Q: What is the target?

A: A Streptomyces protein of the nuclear transport factor 2 family, possibly a single domain.

Q: The target sequence is: MEPLRVVARLWERIEARDWEGVAALIAEDAVIEWPVSAERIVGRANFIAVNSDDGDADEKPVRVLRILADGDHVVTEVEVPQGHVLYRAVSLWTVRGGEIVGAREYWTSPGQDPAPRWRAGFVEPLAAD

The starting antibody Fv is: VH: QVQLVQSGAEVRKPGASVTVSCKTSGYIFTYRNIVWVRQAPGQGLEWMGVIYPNKGESYFAQKFKGRVTLTRDTSTSTVFMELSSLRSDDTAIYYCARESPIGFFLFTNPRLAFWGQGTLVTVSS VL: DIVMTQSPLSLPVTPGEAASISCRSSQSLVDYHGYNYLDWYLQKPGQSPQLLIYLASYRRTGVPHRFSGSGSGTEFTLKISRVEAEDVGVYYCMQNADWYTFGQGTKVEIK

Co-folded model of the target and the binder:
């Protein structure tokens, strides 16, 4: 639907490093929250300034693993490889009038969380290892 | 293409001040920070400070606090470095450089991917 | 402040031979995510510094493959597998973990 398509286009334009096209999808006063670092980005201009790059890195493409939508709310799961590190994010987007007006994003630490030894017999490694 | 073009060479007497400009192009000026680095004759590189052009905030290496002022003019996409109370050991080439993030959506520290051509400041007694 | 120490400070080389430059930091440059905040710059005679290697081991786009960076924590190395005449200049390591600090420079020249 329209909200799902807006967010899918966001990631397509980020991958293409089309920052003007990304800006066109973001409301001027959008707020993006980052709870893991205890930060928030206020406004379209700050979102682009923080999240754009010059494109001179030889990075693997962004992988959109999942997009789910319910009305104005869209959830994405993505992988973003950066050098030797694989970032993963779950983002909760709010879309109104064809624009992203806000988000809450959980960017994981690139390293593994410590796994306590007591549960080793009950789990398996992720297949990507 | 990103370019940083600095003002021409300057000669000053001890005790004076000097201002070096750094005009940027090829990107949105307020989106990236500008650092200043100097190099005395026959010496290595020395970081002086950084300006955040969106709000005009500046941070300095301890050695230069109180003597360096960094300002910007967003209408001309230009950063200015003023060094006051000049001494003969301030004779150096002064470079502006732009911070460049590594990737997007990420919290990596920046690299210095783009440099101005340098400005020779000579302080003669 | 993080102090960066390079060795050697002067490195005369014969064209076609390998060169190796060491850089040591007074503190670990690795962050929580495993990034080593160590860059290498080349300043050719009469020119501005130019970025060669970032995050200890990644080549900037367009940098020849004969340049390679390695190391982690406090000890880092830049290697040039076959030195060419165009490689002459002063090589600087720079930490960017806590603002910026450059090493003293290593002058590479043809002997």
């Amino acid at each position: 639907m329209e909200p799902l398509r807006v967010v899918a286009r966001l990631w397509e334009r980020i991958e293409a490093r089309d920052w003007e096209g990304v800006a066109a999808l973001i409301a001027e006063d959008a707020v993006i929250e980052w709870p893991v670092s205890a930060e928030r980005i206020v406004g379209r201009a700050n979102f682009i300034a923080v999240n754009s790059d010059d494109g001179d890195a030889d990075e693997k493409p962004v992988r959109v693993l999942r997009i789910l939508a319910d009305g104005d709310h869209v959830v994405t799961e993505v992988e973003v490889p950066q050098g030797h590190v694989l970032y993963r994010a779950v983002s909760l987007w709010t879309v109104r009038g064809g624009e992203i007006v806000g988000a809450r994003e959980y960017w994981t630490s690139p390293g593994q969380d410590p796994a306590p030894r007591w549960r080793a017999g009950f789990v398996e490694p992720l297949a990507a290892d | 293409q990103v370019q940083l073009v600095q003002s021409g060479a300057e000669v000053r007497k001890p005790g004076a001040s000097v201002t070096v400009s750094c005009k940027t192009s090829g990107y949105i000026f307020t989106y990236r920070n500008i650092v200043w680095v100097r190099q005395a004759p026959g010496q290595g590189l020395e970081w002086m400070g950084v300006i955040y052009p969106n709000k005009g905030e500046s941070y300095f290496a301890q050695k230069f606090k109180g003597r360096v002022t960094l300002t910007r003019d967003t209408s001309t996409s230009t950063v200015f470095m003023e060094l006051s109370s000049l001494r003969s050991d301030d004779t150096a080439i002064y470079y502006c450089a732009r911070e460049s993030p590594i990737g997007f959506f990420l919290f990596t520290n920046p690299r210095l991917a783009f440099w101005g051509q340098g400005t020779l400041v000579t302080v003669s007694s | 402040d993080i102090v960066m120490t390079q060795s050697p400070l002067s490195l005369p080389v014969t064209p076609g031979e390998a060169a190796s430059i060491s850089c040591r930091s007074s503190q670990s440059l690795v962050d929580y995510h495993g990034y080593n905040y160590l860059d290498w710059y080349l300043q050719k005679p009469g020119q501005s510094p130019q970025l060669l290697i970032y995050l200890a081991s990644y080549r900037r786009t367009g940098v020849p493959h004969r340049f390679s960076g390695s190391g982690s924590g406090t000890e880092f190395t830049l290697k040039i597998s076959r030195v060419e005449a165009e490689d002459v200049g002063v090589y600087y390591c720079m930490q960017n973990a806590d603002w910026y600090t450059f090493g003293q420079g290593t002058k590479v020249e043809i002997k």

Where do they meet?

A: At a helix carrying Ala49, an acidic loop around Asp54, and strands bearing Tyr87 and Trp107. Target residues go unprefixed; H: and L: mark the binder's heavy and light chains, each numbered sequentially. All structures and outcomes here are computed, not measured, and may be mistaken.

Q: How does H:Gly103→Asp/H:Phe104→Tyr/L:Tyr32→Thr look for binding?

A: Poor; predicted binding deteriorates. In CDR-H3, H:Phe104 nestles against Ile14, Trp19, Val62 and Val80; of these, tyrosine keeps only Ile14. H:Asp103 adds negative charge near an acidic loop, and L:Arg60 loses its salt bridge to Asp56. Any of these could contribute.

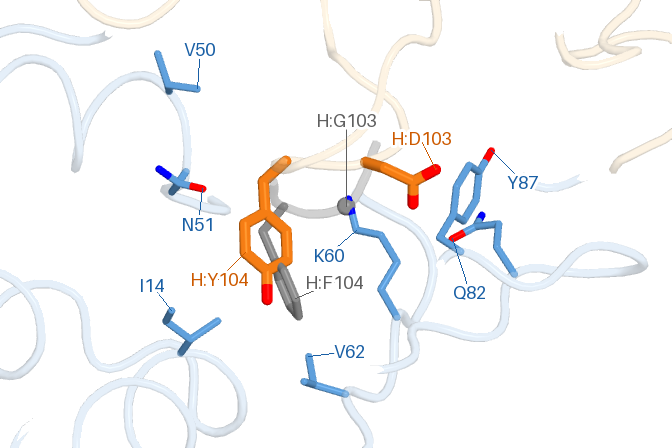
H:Gly103→Asp/H:Phe104→Tyr near Ile14, Lys60 and Val62, with old side chains gray, new ones orange and target residues blue. These views use one predicted model apiece and draw its polar contacts as dashes; the description keeps to bonds found in a majority of the models.

Q: After H:Gly103→Asn/H:Phe105→Trp/H:Phe114→Thr, does the binder attach better?

A: No, it is predicted to attach less well. H:Asn103 gains a hydrogen bond to Gln82, but the bulkier H:Trp105 keeps Trp107 while losing Trp11 and Asn51. Neighboring H:Phe104 leaves Val62 and Val80, suggesting a poorer loop fit.

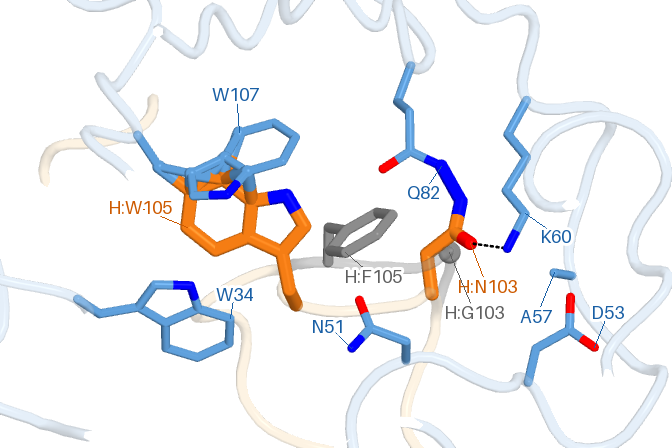
H:Gly103→Asn/H:Phe105→Trp with Asn51, Gln82 and Trp107.

Q: How would binding shift with H:Phe105→Glu/L:Tyr35→Phe/L:Arg60→Lys?

A: It would likely weaken. Glutamate gives up the phenyl ring's packing against Trp11 and Trp107, L:Phe35 lacks the hydroxyl that bonds to Tyr87, and the shorter L:Lys60 loses the Asp56 salt bridge.

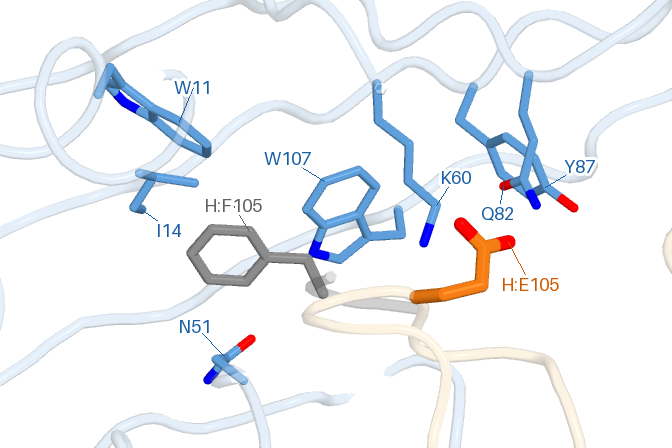
H:Phe105→Glu with Trp11, Tyr87 and Trp107.

Q: Good or bad for binding: H:Arg32→Asn/H:Ile102→Thr?

A: Bad, by prediction, so the starting design remains the current lead. In CDR-H1, H:Arg32 hydrogen-bonds to Ala49's backbone and to Ser52; asparagine, probably too short, makes no lasting contact. H:102 only grazes the target either way.

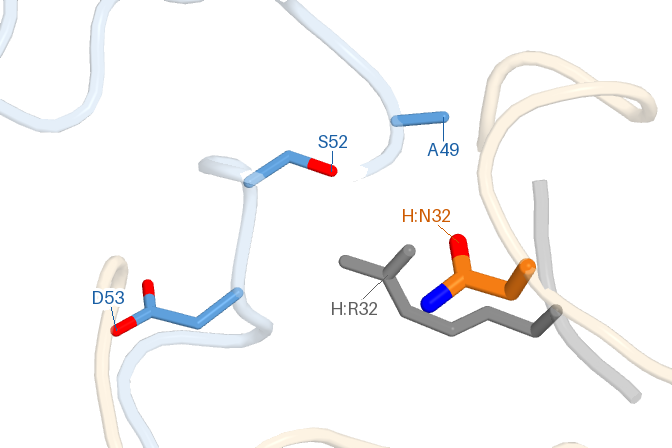
H:Arg32→Asn with Ala49 and Ser52.

Q: Would H:Phe104→Arg/H:Phe105→Val hurt how the binder sticks?

A: No, it is expected to help, and this candidate becomes the current lead. H:Arg104 retains packing on Ile14 and Val62 while forming salt bridges with Glu15 and Glu59, plausibly outweighing repulsion from nearby Arg17. The compact H:Val105 fits against Val80, Tyr87 and Trp107, and its backbone bonds to Gln82.

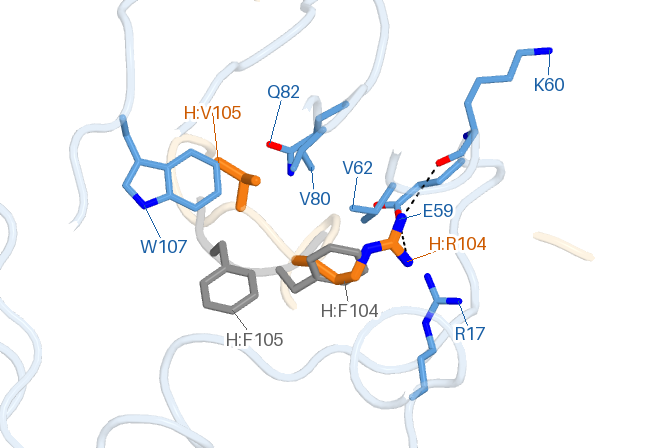
H:Phe104→Arg/H:Phe105→Val with Arg17, Glu59, Val80 and Trp107.

Q: Is H:Tyr31→Met/L:Tyr58→His a downgrade from the current lead?

A: No, a lateral move in predicted binding, and it is not kept. Methionine covers Ile48 and Ala49 as tyrosine does, so a ring seems optional there. In CDR-L2, histidine loses the bond to His84's backbone at little apparent cost.

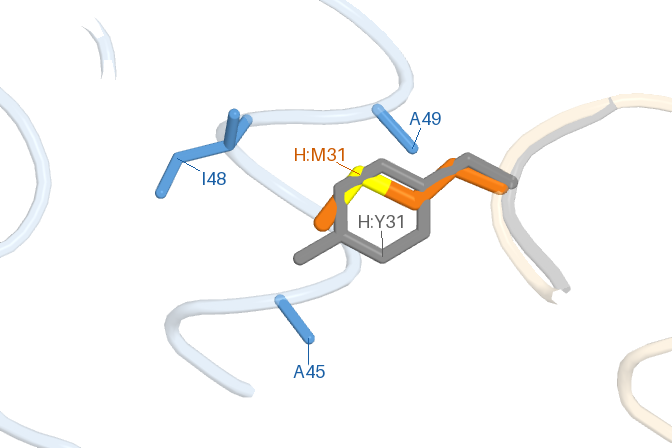
H:Tyr31→Met with Ile48 and Ala49.

Q: How does L:Tyr35→Pro/L:Tyr58→Lys look?

A: Unremarkable, with predicted binding about unchanged; the current lead stays. Proline surrenders the CDR-L1 tyrosine's hydrogen bonds to Gln82 and Tyr87 and most of its packing, while L:Lys58 keeps only Gly83. L:Tyr54 gains a bond to Glu59, but the contacts don't fully explain this tolerance.

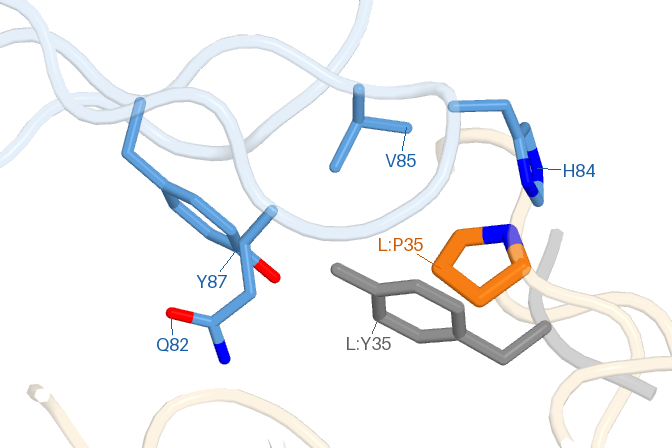
L:Tyr35→Pro with Gln82, His84, Val85 and Tyr87.

Q: Does the binder attach better after H:Arg104→Ser/H:Phe114→Val?

A: No, less well in the model. Serine offers just a backbone bond to Asp53, forfeiting arginine's salt bridges and packing, while H:Val114 no longer reaches Asp54. Length and charge plausibly matter at H:104, though the mutations aren't separated.

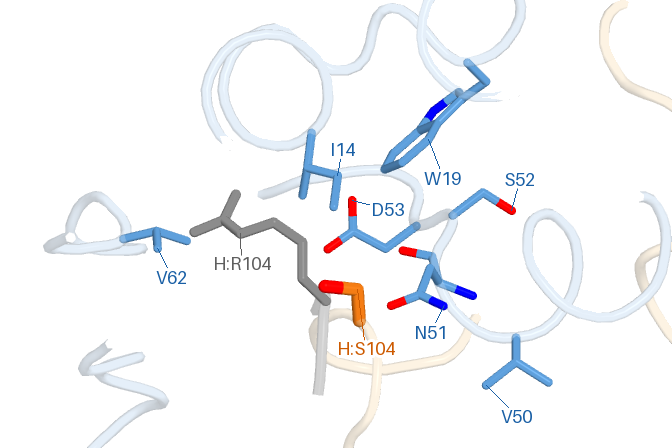
H:Arg104→Ser with Ile14, Asp53 and Val62.

Q: How would binding shift with H:Tyr31→Phe/H:Ile102→Leu?

A: It would probably strengthen, making this the current lead. H:Phe31 covers Ile48 and Ala49 without needing a hydroxyl. Leucine, branching farther from the backbone, rests against Glu59 and Gln82, which isoleucine only brushes. That closer fit may contribute.

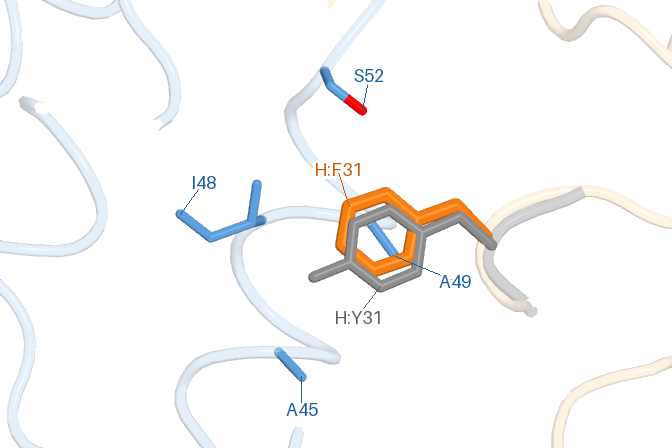
H:Tyr31→Phe with Ala45, Ile48 and Ala49.

Q: Good or bad: H:Arg98→Lys/L:Arg60→Tyr?

A: Bad, the prediction says. H:Lys98 preserves the salt bridge to Asp54, but L:Tyr60 replaces the one to Asp56 with a neutral hydrogen bond and packing. L:Thr61 also loses its backbone bond there. The acidic loop may prefer a charged partner.

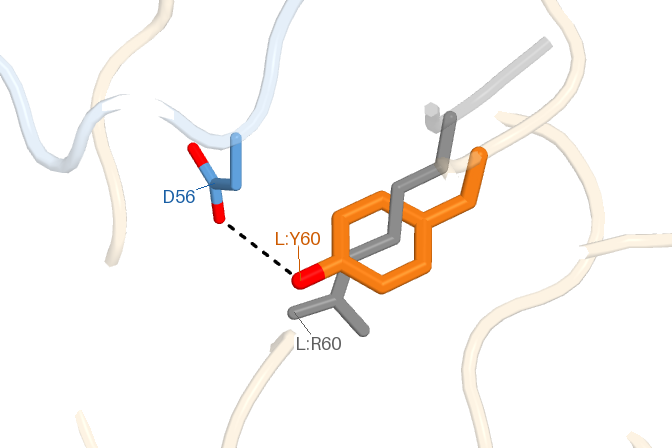
L:Arg60→Tyr with Asp56.

Q: Would H:Gly103→Gln/H:Val105→Ile/L:Tyr54→Val hurt?

A: Yes, it is predicted to hurt badly. H:Gln103 bonds to Gln82 but loses glycine's backbone bond to Glu59. H:Ile105 loses valine's hold on Gln82 and Trp107, and framework L:Val54 leaves Ala57. The larger side chains may displace CDR-H3.

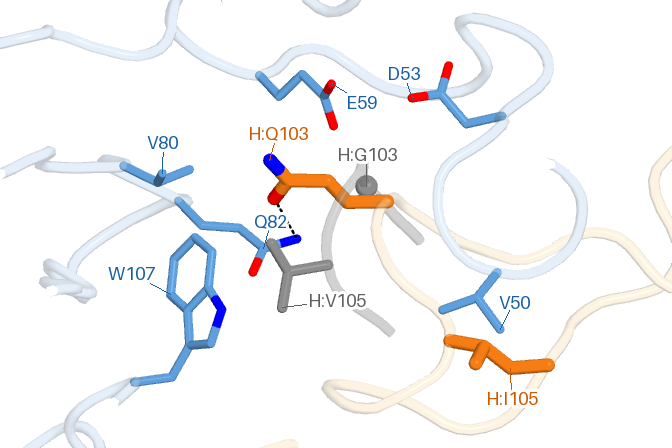
H:Gly103→Gln/H:Val105→Ile with Glu59, Gln82 and Trp107.

Q: Is H:Gly56→Asp/H:Pro101→Lys/L:Tyr35→Phe a downgrade?

A: No, a predicted upgrade, and it becomes the current lead. Where proline makes no stable contact, H:Lys101 hydrogen-bonds to the backbones of Ala49, Val50 and Ser52, and its own backbone pairs with Asp54. An amine suits the exposed carbonyls at a helix end, so this is a plausible contributor. H:Arg32 gains an Asp54 salt bridge, L:Phe35 keeps its packing without hydrogen bonds, and H:56 stays off the target.

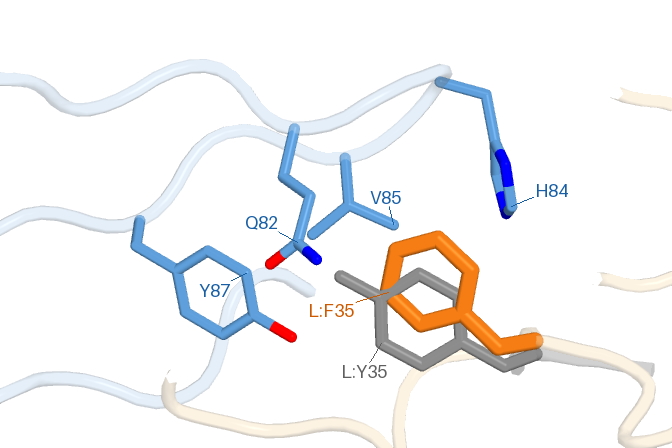
L:Tyr35→Phe with Gln82, His84, Val85 and Tyr87.

Q: How does H:Phe31→Gly/H:Phe107→His look?

A: Poor; modelled binding declines. Glycine strips away the ring covering Ala45, Ile48 and Ala49. The smaller, more polar H:His107 keeps Tyr87 but loses Trp107, so nonpolar packing shrinks in both places.

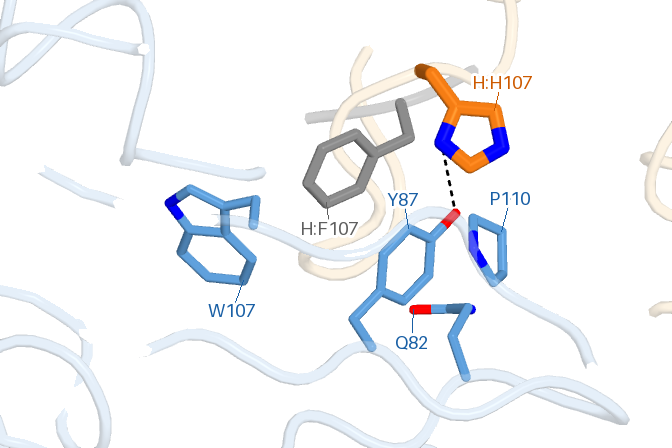
H:Phe107→His with Tyr87 and Trp107.

Q: Does the binder attach better after H:Arg32→Tyr/H:Phe107→His?

A: No, it is expected to attach less well. Uncharged tyrosine loses arginine's bonds to Ala49 and Ser52 and its Asp54 salt bridge. Histidine again misses Trp107, so the cost may be shared.

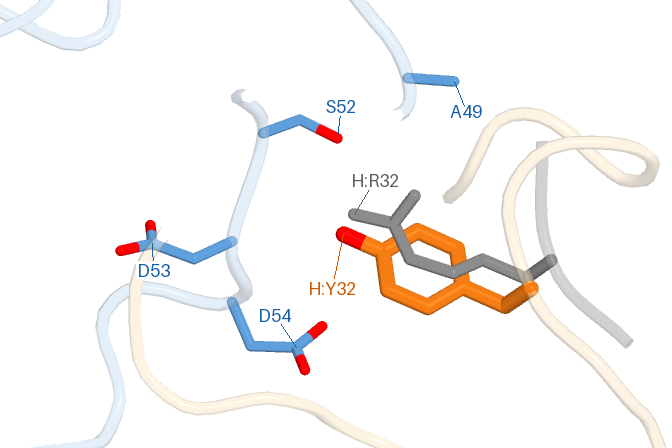
H:Arg32→Tyr with Ala49, Ser52 and Asp54.

Q: Which design comes out best?

A: The one carrying H:Tyr31→Phe/H:Gly56→Asp/H:Pro101→Lys/H:Ile102→Leu/H:Phe104→Arg/H:Phe105→Val/L:Tyr35→Phe. It is predicted to bind far better than the start, with a confidently modelled interface.

Its sequence is: VH: QVQLVQSGAEVRKPGASVTVSCKTSGYIFTFRNIVWVRQAPGQGLEWMGVIYPNKDESYFAQKFKGRVTLTRDTSTSTVFMELSSLRSDDTAIYYCARESKLGRVLFTNPRLAFWGQGTLVTVSS VL: DIVMTQSPLSLPVTPGEAASISCRSSQSLVDYHGFNYLDWYLQKPGQSPQLLIYLASYRRTGVPHRFSGSGSGTEFTLKISRVEAEDVGVYYCMQNADWYTFGQGTKVEIK

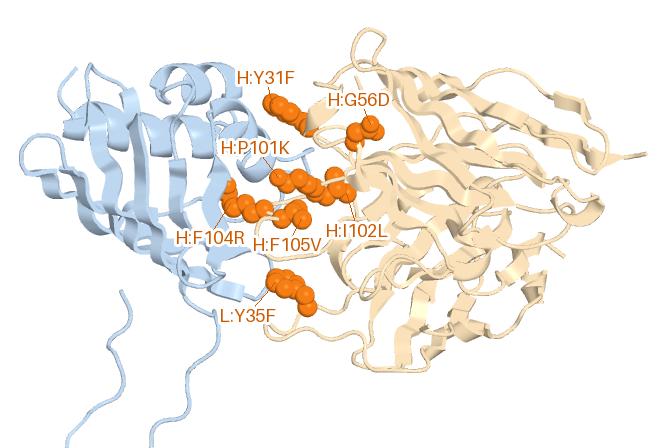
The final complex, target pale blue and binder pale orange, with side chains that differ from the start as orange spheres.

Q: What does this target want from a binder?

A: The predictions favor long, positive side chains: H:Arg32, H:Arg98 and H:Lys101 around Asp54 and the adjoining helix end, and H:Arg104 toward Glu15. They also favor nonpolar packing, with H:Phe31 on the helix, H:Leu102 on the acidic loop, and H:Leu106 and H:Phe107 against Trp107. L:35 and L:58 appear more tolerant.

Keep glycine at H:103 and a compact valine at H:105. Avoid enlarging these, shortening H:Arg32 or H:Arg104, replacing L:Arg60, or putting histidine at H:107. Because every candidate combines mutations, each single-position preference is an inference.